# Nanobody design against a Lachnospiraceae macro domain-containing protein

Target sequence: MCRPKAFKELFEAYYNSLVILKDNGLHSISFPLISSGIFGGSLADAPGESAKQCKRAYESFTKDYPDYDVNVLLCAFTSREMASAQAQI

Starting nanobody (numbered sequentially, not by an antibody scheme): EVQLVESGGGLVQPGGSLRLSCAASGSISSGDTMAWYRQAPGKGRELVAGILKGAIQLYADSVKGRFTISRDNAKNTLYLQMNSLRPEDTAVYYCAFFYGNPSTLRRPDYWGQGTLVTVSS

Co-folded model of the target and the binder:
């Protein structure tokens, strides 16, 4: 039972982390792929949805700050999470 | 209130490794943000690495690929694994703690006392 609020919260967590990175003059960030509980997401969150929202956040950030380069790494805990995340990018 | 105690600093040759620890005590949540700063002689403090919400890792360009930040939530201990050390890494390293969901890492709520790292032949 995934809700629009849960997707919004996941997107915002990724986007705000990129803004914090930029505001501190940094360029390298590593995200955990599993988002449930850590960022206030629902138990229904899948690694693929987490990667999808991370991609959306990156694209929005690049649009908002086109001159600021960032290196983003997504970290998966299992081969299944990695496969699901790769399908979304 | 939060107390931070750094340890693990010392003298090491270029190319060597050190692991810094920061034991945190007090009113601490596993989701709190922590960071490592350093201050070289005659310079201001600079952010080295951060761990947001206990999970998201940020790195300065000067240490990317050489340093790894991590946190053991069961022990409330922040770590900085420093590999391939260079003379330019010589500094006092400070642990920093942030309540809640900070909008910036520039204003920590608490600082540790610092631990000296000297990289020299």
């Amino acid at each position: 039972m995934c809700r629009p609020k849960a997707f919004k919260e996941l997107f915002e967590a990724y986007y705000n982390s990129l803004v914090i990175l930029k505001d501190n003059g940094l360029h390298s960030i590593s995200f955990p792929l599993i988002s449930s509980g850590i960022f206030g997401g629902s138990l229904a969150d899948a690694p693929g949805e987490s990667a999808k929202q991370c991609k959306r956040a990156y694209e929005s950030f690049t649009k908002d700050y086109p001159d600021y380069d960032v290196n983003v790494l997504l970290c998966a805990f299992t081969s299944r999470e990695m496969a699901s995340a790769q399908a979304q990018i | 209130e939060v107390q931070l105690v750094e340890s693990g600093g010392g003298l090491v040759q270029p190319g060597g490794s050190l692991r810094l620890s920061c034991a945190a005590s007090g009113s601490i949540s596993s989701g709190d943000t922590m960071a490592w700063y350093r201050q070289a002689p005659g310079k201001g403090r600079e952010l080295v690495a951060g761990i947001l919400k206990g999970a998201i890792q940020l790195y300065a360009d000067s240490v990317k690929g050489r340093f790894t930040i991590s946190r053991d939530n069961a022990k409330n201990t922040l770590y900085l694994q420093m590999n391939s050390l260079r003379p330019e890494d010589t500094a006092v390293y400070y642990c920093a703690f942030f309540y809640g969901n900070p909008s910036t890492l520039r204003r920590p709520d608490y600082w540790g006392q610092g631990t000296l790292v000297t990289v020299s032949s």

All structures and changes in binding described here are a computer model's predictions, not measurements.

## CDR2 and the target's helix and strand

Step 1 made the change I56Q in the nanobody's CDR2, which was predicted to weaken binding greatly. Ile56 had rested against target Ser17, on a helix, and Ile29 and Phe31, on a strand. With glutamine, the model could not place the nanobody reliably. A polar amide is probably a poor substitute for a branched hydrocarbon in this largely nonpolar spot.

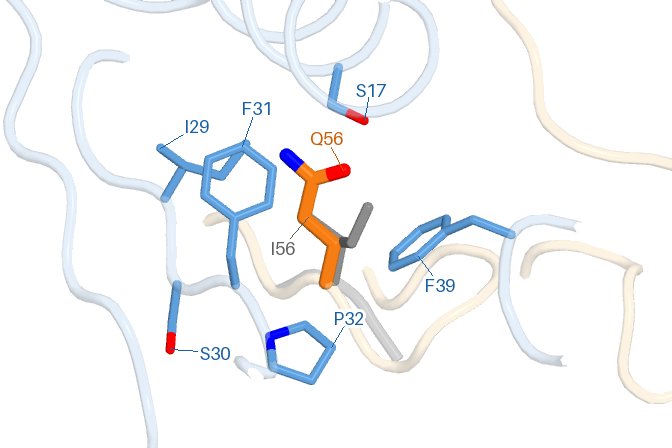
I56Q overlaid on the earlier pose near target Ser17, Ile29 and Phe31, with the old side chain gray, the new one orange and target residues blue. In every panel, a dashed line is a polar contact in that particular model; the text follows the consensus of the predictions, so the two can differ.

Step 2 combined L58S in CDR2 with T104G in CDR3, and predicted binding diminished sharply. Leu58 had nestled against target Leu21, Leu26 and Ile29, whereas Thr104 only grazed target Asn24. No dependable pose emerged. Losing the leucine's hydrophobic contact is the likelier cause, although glycine could also have loosened CDR3.

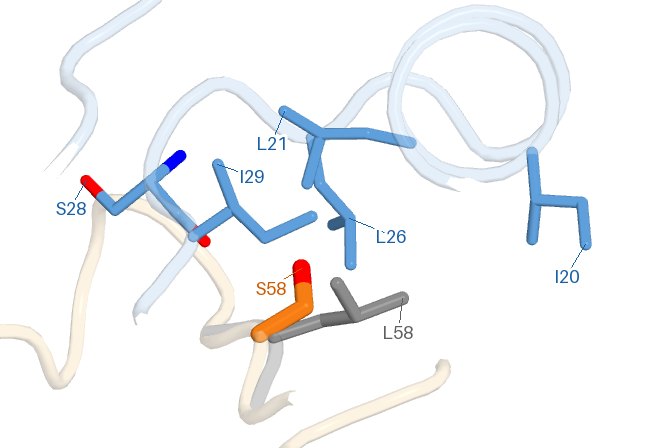
L58S overlaid on the earlier pose, beside target Leu21, Leu26 and Ile29.

In step 3, L58F and P102Y together were predicted to weaken binding severely, and the binding mode became uncertain. Phenylalanine kept position 58 hydrophobic, but its rigid ring may not fit where leucine did. Pro102 had only brushed target Ile20, yet it may have held CDR3 in shape, so either change could be responsible.

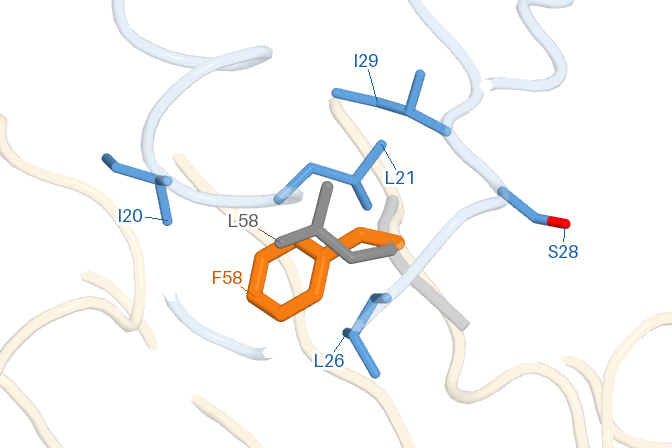
L58F overlaid on the earlier pose, with target Ile20, Leu21, Leu26 and Ile29.

Step 4 tested L58K alone. It was predicted to diminish binding greatly, again without a trustworthy pose. In leucine's place, lysine would bring a charge among target Leu21, Leu26 and Ile29, none of which can compensate for the water that a buried charge gives up.

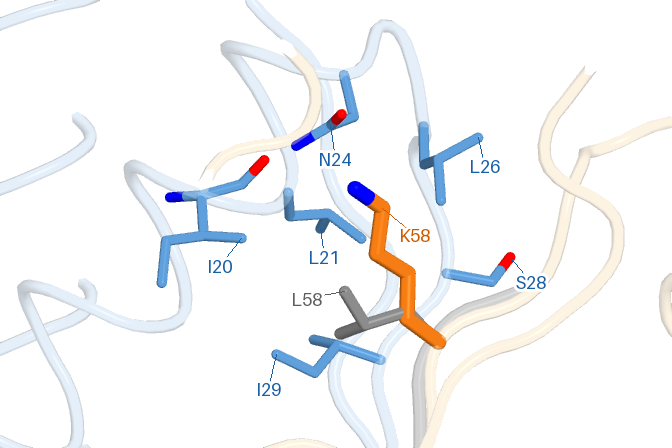
L58K overlaid on the earlier pose, next to target Leu21, Leu26 and Ile29.

The two CDR2 changes of step 5, L52I and I56W, brought a large predicted weakening of binding. Leu52 had lain against Ser17 and Ile20 on the target helix. Isoleucine alters its branching, while tryptophan adds considerable bulk at nearby position 56. Crowding there is plausible, but the variant had no settled pose in which to check it.

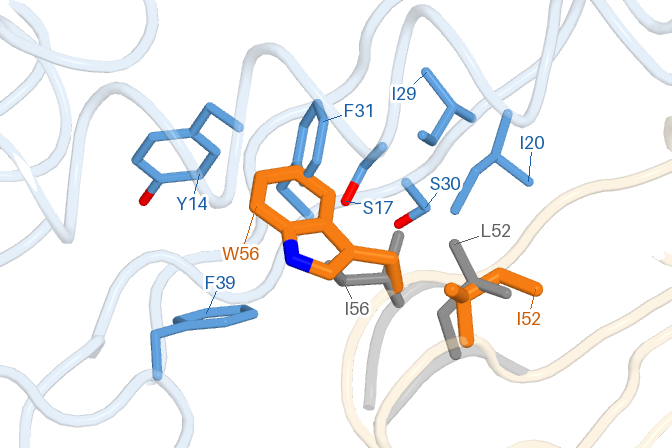
L52I and I56W overlaid on the earlier pose, among target Ser17, Ile20, Ile29 and Phe31.

Step 6 paired L52F with L58K and was predicted to weaken binding. It put a ring where Leu52 had met the target helix and returned the charge to Leu58's hydrophobic site. The setback was smaller than with L58K alone, but neither variant could be positioned with confidence, so this is thin evidence that phenylalanine helped.

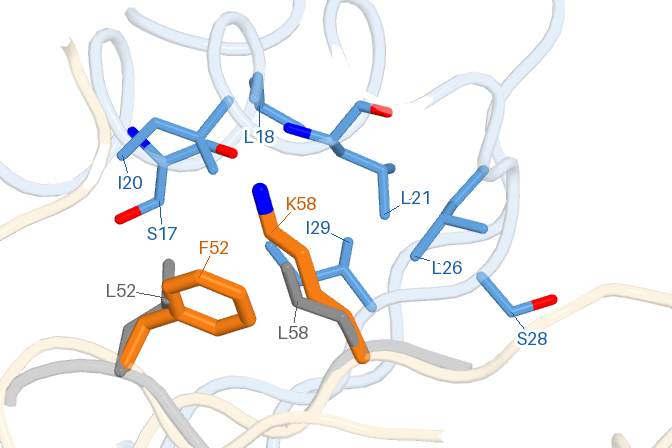
L52F and L58K overlaid on the earlier pose, near target Ser17, Ile20, Leu21 and Ile29.

## CDR2 and CDR3 together

Step 7 introduced K53S in CDR2 and L105F in CDR3, which were predicted to diminish binding substantially. Lys53 had made no consistent contact with the target, while Leu105 had leaned on target Asn24. That points tentatively to a poor fit for the ring, though the changes were not separated and the new pose was unreliable.

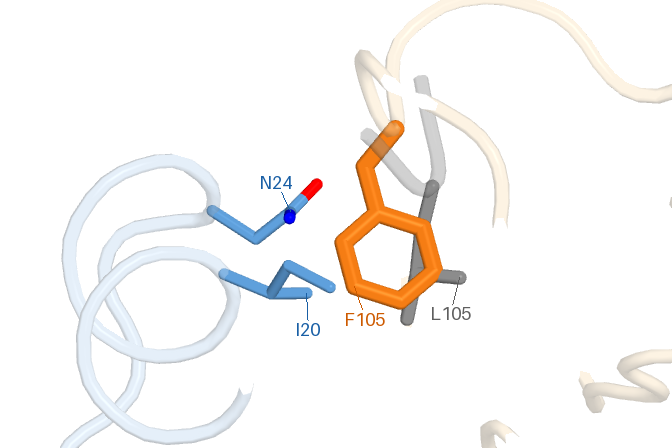
L105F overlaid on the earlier pose, beside target Ile20 and Asn24.

With I56P and L105S in step 8, binding was predicted to weaken greatly, and no clear arrangement of the complex was found. Both changes removed a hydrophobic side chain from the interface. Proline also restricts the backbone and might distort the adjacent stretch, where nanobody Gln57 and Tyr59 had formed backbone hydrogen bonds with target Ser30 and Ser28. The starting nanobody remained the best design so far.

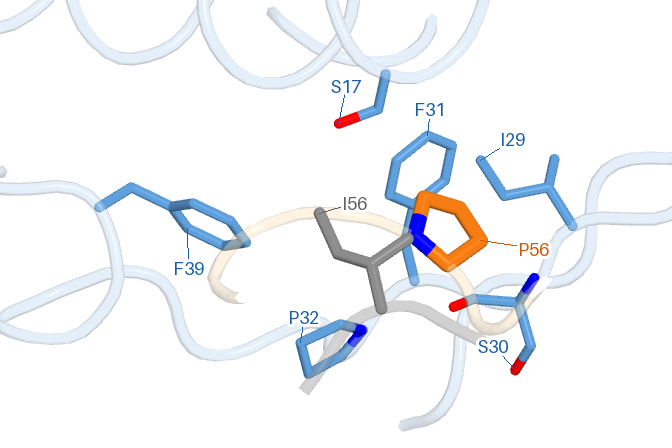
I56P overlaid on the earlier pose, near target Ser17, Ile29, Phe31 and Pro32.

## CDR3 and the end of the target helix

Step 9 made two CDR3 changes, S103R and R106T, and was predicted to strengthen binding. Ser103 had scarcely reached target Ile20, whereas Arg103 formed a salt bridge with target Asp23 and a backbone hydrogen bond to Asn24. Thr106 gave up the old arginine's hydrogen bond to the target Asp23 backbone and only skimmed Asn24. The positive charge may be better placed at 103, although only the pair was tested. Both changes were carried forward.

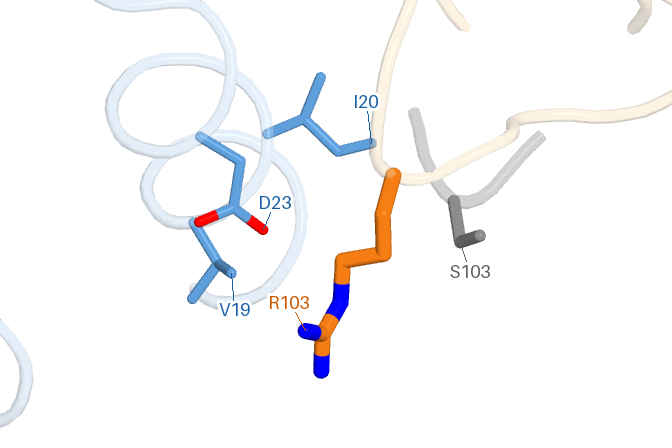
S103R with target Val19, Ile20 and Asp23.

Step 10 added S29D in CDR1 and T104R in CDR3, which were predicted to boost binding and were both kept. Position 29 had no lasting contact before or after, and Arg104, like the threonine, lightly touched target Asp23 and Asn24. Nanobody Arg103 now also lay near the like charge of target Lys22. These contacts do not explain the gain, though extra positive charge near the acidic Asp23 might contribute.

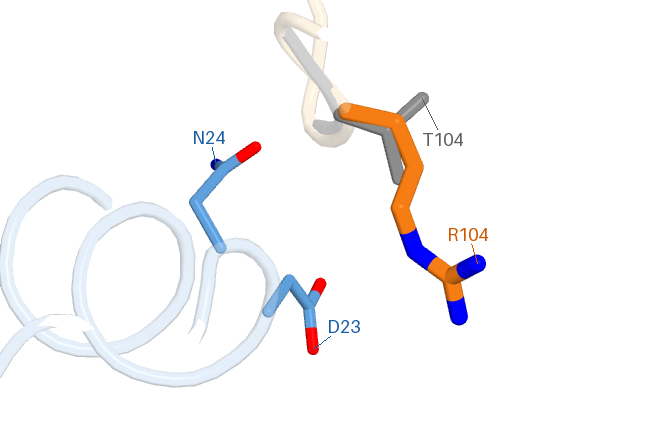
T104R beside target Asp23 and Asn24.

In step 11, N101S and R104P were predicted to weaken binding greatly relative to that new design. Ser101 grazed target Ile20 as asparagine had, while Pro104 lost the light touch on target Asp23. Nanobody Arg103 settled against target Ile20, but in CDR2, Lys53 lost contact with target Ala13 and Leu58 with Leu26. Proline may have reshaped the loop and shifted the nanobody, besides removing a charge.

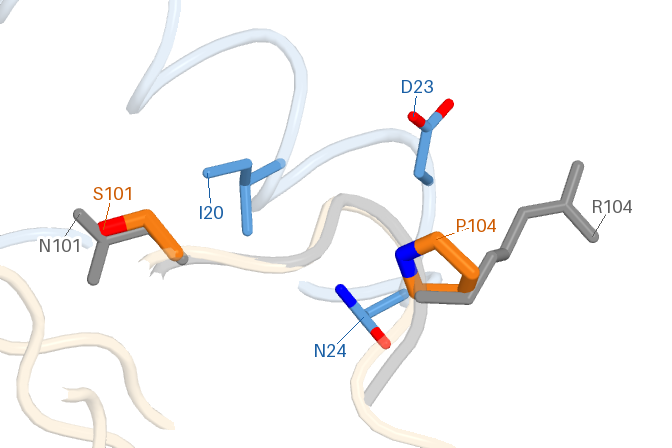
N101S and R104P near target Ile20, Asp23 and Asn24.

## The CDR2 tip and its flanks

Step 12 made the single change G54Y, which was predicted to strengthen binding. Glycine had offered no stable contact, whereas tyrosine lay against target Leu10, Ala13, Ile34 and Ile38. Its broad ring appears to cover a hydrophobic patch that had gone unused. The gain came even though nanobody Lys53, Ala55 and Leu58 eased away from target Ala13, Pro32 and Leu26, respectively. This became the best design so far.

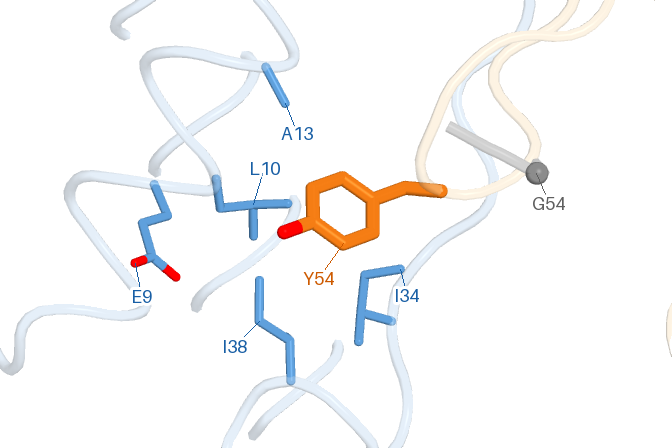
G54Y with target Leu10, Ala13, Ile34 and Ile38, the old nanobody overlaid on the new pose.

Step 13 tried Y54N with Y59F, and the pair was predicted to diminish binding. Asn54 made only glancing contact with target Ala13, Pro32 and Ile38. Phe59 preserved the backbone hydrogen bond to target Ser28, which does not involve the tyrosine hydroxyl. The loss therefore probably came from leaving the hydrophobic patch to a small polar side chain.

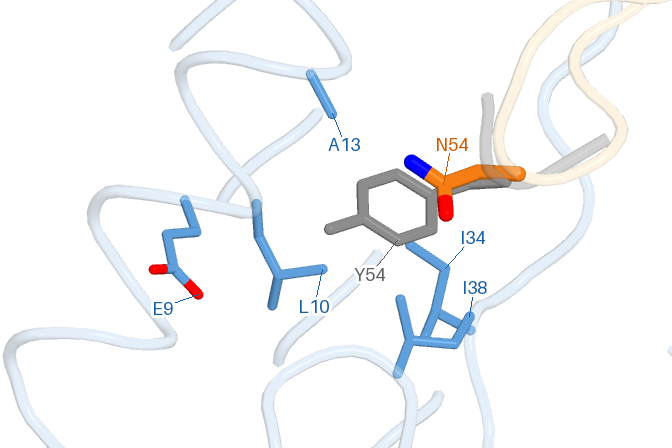
Y54N near target Leu10, Ala13, Ile34 and Ile38.

Step 14, L52T with A55Y, was predicted to weaken binding. The shorter Thr52 lost target Ile20 and hardly reached Ser17, and nanobody Ile56 lost a contact it had by then made with target Tyr14. Tyr55 touched target Ser30 and Pro32 as lightly as alanine had, so its added bulk apparently offered nothing in return.

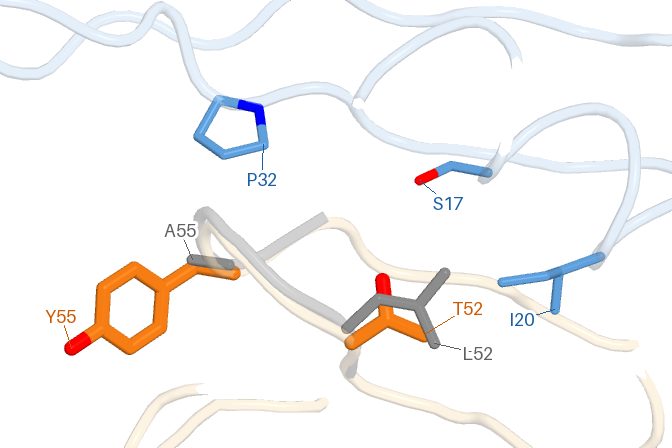
L52T and A55Y with target Ser17, Ile20 and Pro32.

For step 15, L52I and Q57Y, the prediction was greatly diminished binding. Ile52 still met target Ser17 and Ile20, and Tyr57 kept both the backbone hydrogen bond and the packing with target Ser30. Nanobody Ile56 again parted from target Tyr14, but the contacts otherwise leave so large a drop unexplained.

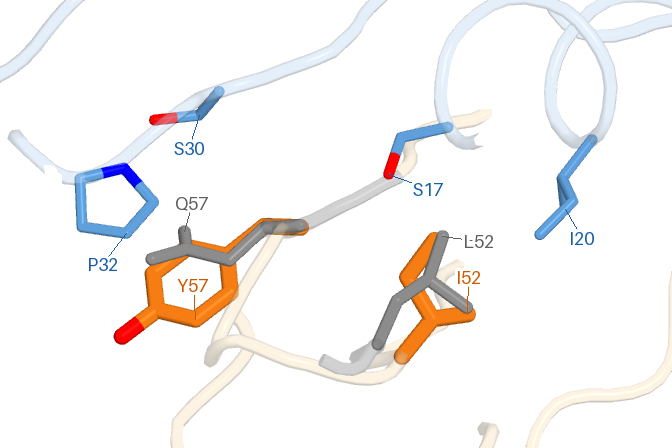
L52I and Q57Y beside target Ser17, Ile20, Ser30 and Pro32.

## Position 105 and the CDR2 strand

Step 16 made L105Y alone and was predicted to weaken binding. In the best design so far, Leu105 sat against target Ile20 and Asn24 and made a backbone hydrogen bond to Asn24. Tyrosine retained all of this, so the contacts give no reason for the loss. Leucine's shape may simply suit the helix surface better.

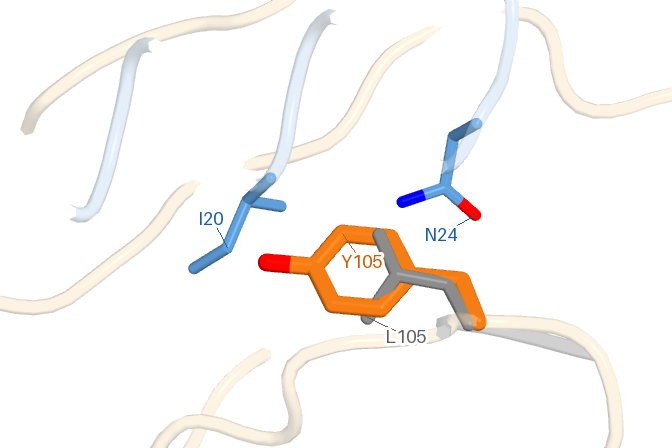
L105Y next to target Ile20 and Asn24.

L105S, in step 17, was predicted to diminish binding. Serine held no steady contact with the target. Nanobody Arg103 also lost its backbone hydrogen bond to target Asn24, and Tyr54 its contact with target Ile38. New packing of nanobody Leu47 on target Asn24, and of Pro102 on Ile20, did not make up for this. Leu105 seems to help seat CDR3 on the helix.

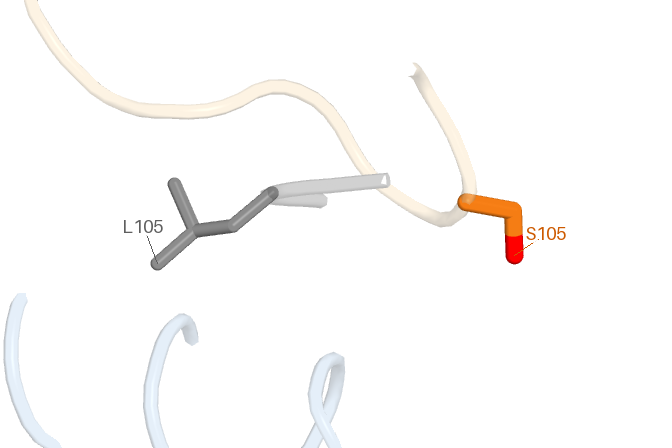
L105S, with the old nanobody overlaid on the new pose and no target residue close enough to be drawn.

Step 18 combined L58F and L105N, which were predicted to weaken binding drastically and left the pose undetermined. Leu58 had been touching target Leu21 and Ile29, and Leu105 target Ile20 and Asn24. An oversized ring at the first site or a polar amide at the second could each account for the result.

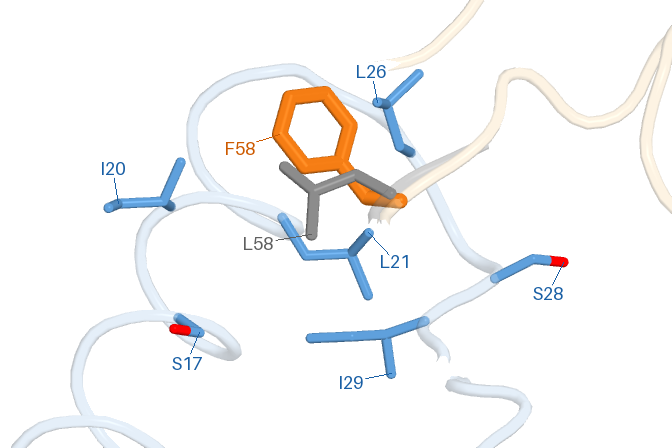
L58F overlaid on the earlier pose, among target Ile20, Leu21, Leu26 and Ile29.

In step 19, Y59H and L105V were predicted to diminish binding greatly. His59 maintained the backbone hydrogen bond to target Ser28, but the shorter Val105 lost target Ile20 and the hydrogen bond to Asn24, keeping only its packing there. Nanobody Leu58 regained target Leu26, while Gln57 stopped packing against target Ser30. Valine may lack the reach needed, though histidine could share the blame.

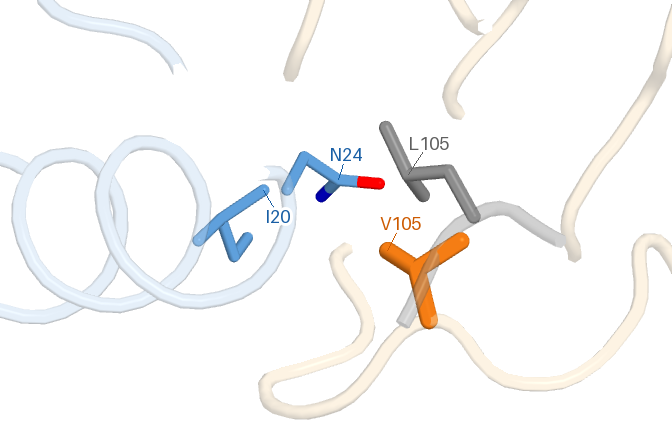
L105V near target Ile20 and Asn24.

## The resulting interface

The best design overall came from step 12 and carried S29D, G54Y, S103R, T104R and R106T. It had a confidently modelled interface and was predicted to bind much more strongly than the starting nanobody.

Final sequence: EVQLVESGGGLVQPGGSLRLSCAASGSIDSGDTMAWYRQAPGKGRELVAGILKYAIQLYADSVKGRFTISRDNAKNTLYLQMNSLRPEDTAVYYCAFFYGNPRRLTRPDYWGQGTLVTVSS

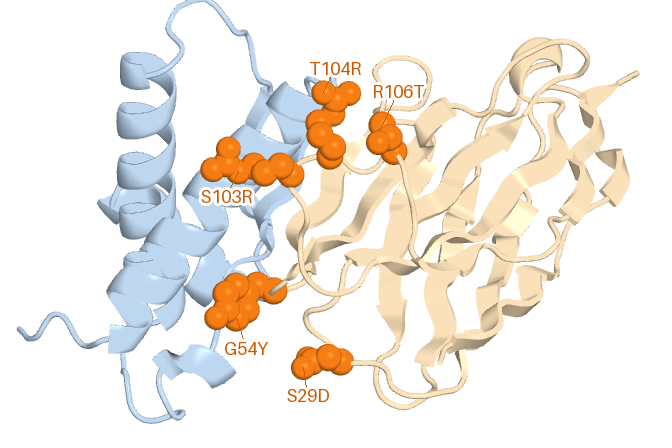
The whole final complex, with the target pale blue, the nanobody pale orange and side chains that differ from the start as orange spheres.

## What this target wants from a binder

The predictions favored a hydrophobic CDR2 held along the target's strand by backbone hydrogen bonds from nanobody Gln57 and Tyr59. Medium-sized aliphatic side chains suited its core: Leu52 on target Ser17 and Ile20, Ile56 on Tyr14, Ser17, Ile29 and Phe31, and Leu58 on Leu21 and Ile29. The room for a large ring was at position 54, where tyrosine covered target Leu10, Ala13, Ile34 and Ile38. Framework Leu47, Asp61 and Lys64 contacted target Leu26, His27 and Ser28 but were never varied.

In CDR3, the predictions favored leucine at 105, against target Ile20 and Asn24, and arginines at 103 and 104, each of which arrived alongside another change. In the final model, Arg103 rested on target Val19 and kept its backbone hydrogen bond to Asn24, while Arg104 hydrogen-bonded to the Asp23 backbone. The earlier salt bridge was not among the final contacts.

The predictions argued most directly against glutamine at 56, lysine at 58, and serine or tyrosine at 105. Variants with rings at 52, 55, 56, 57 or 58, or proline at 56 or 104, were also predicted to weaken binding, though those warnings rest on paired changes.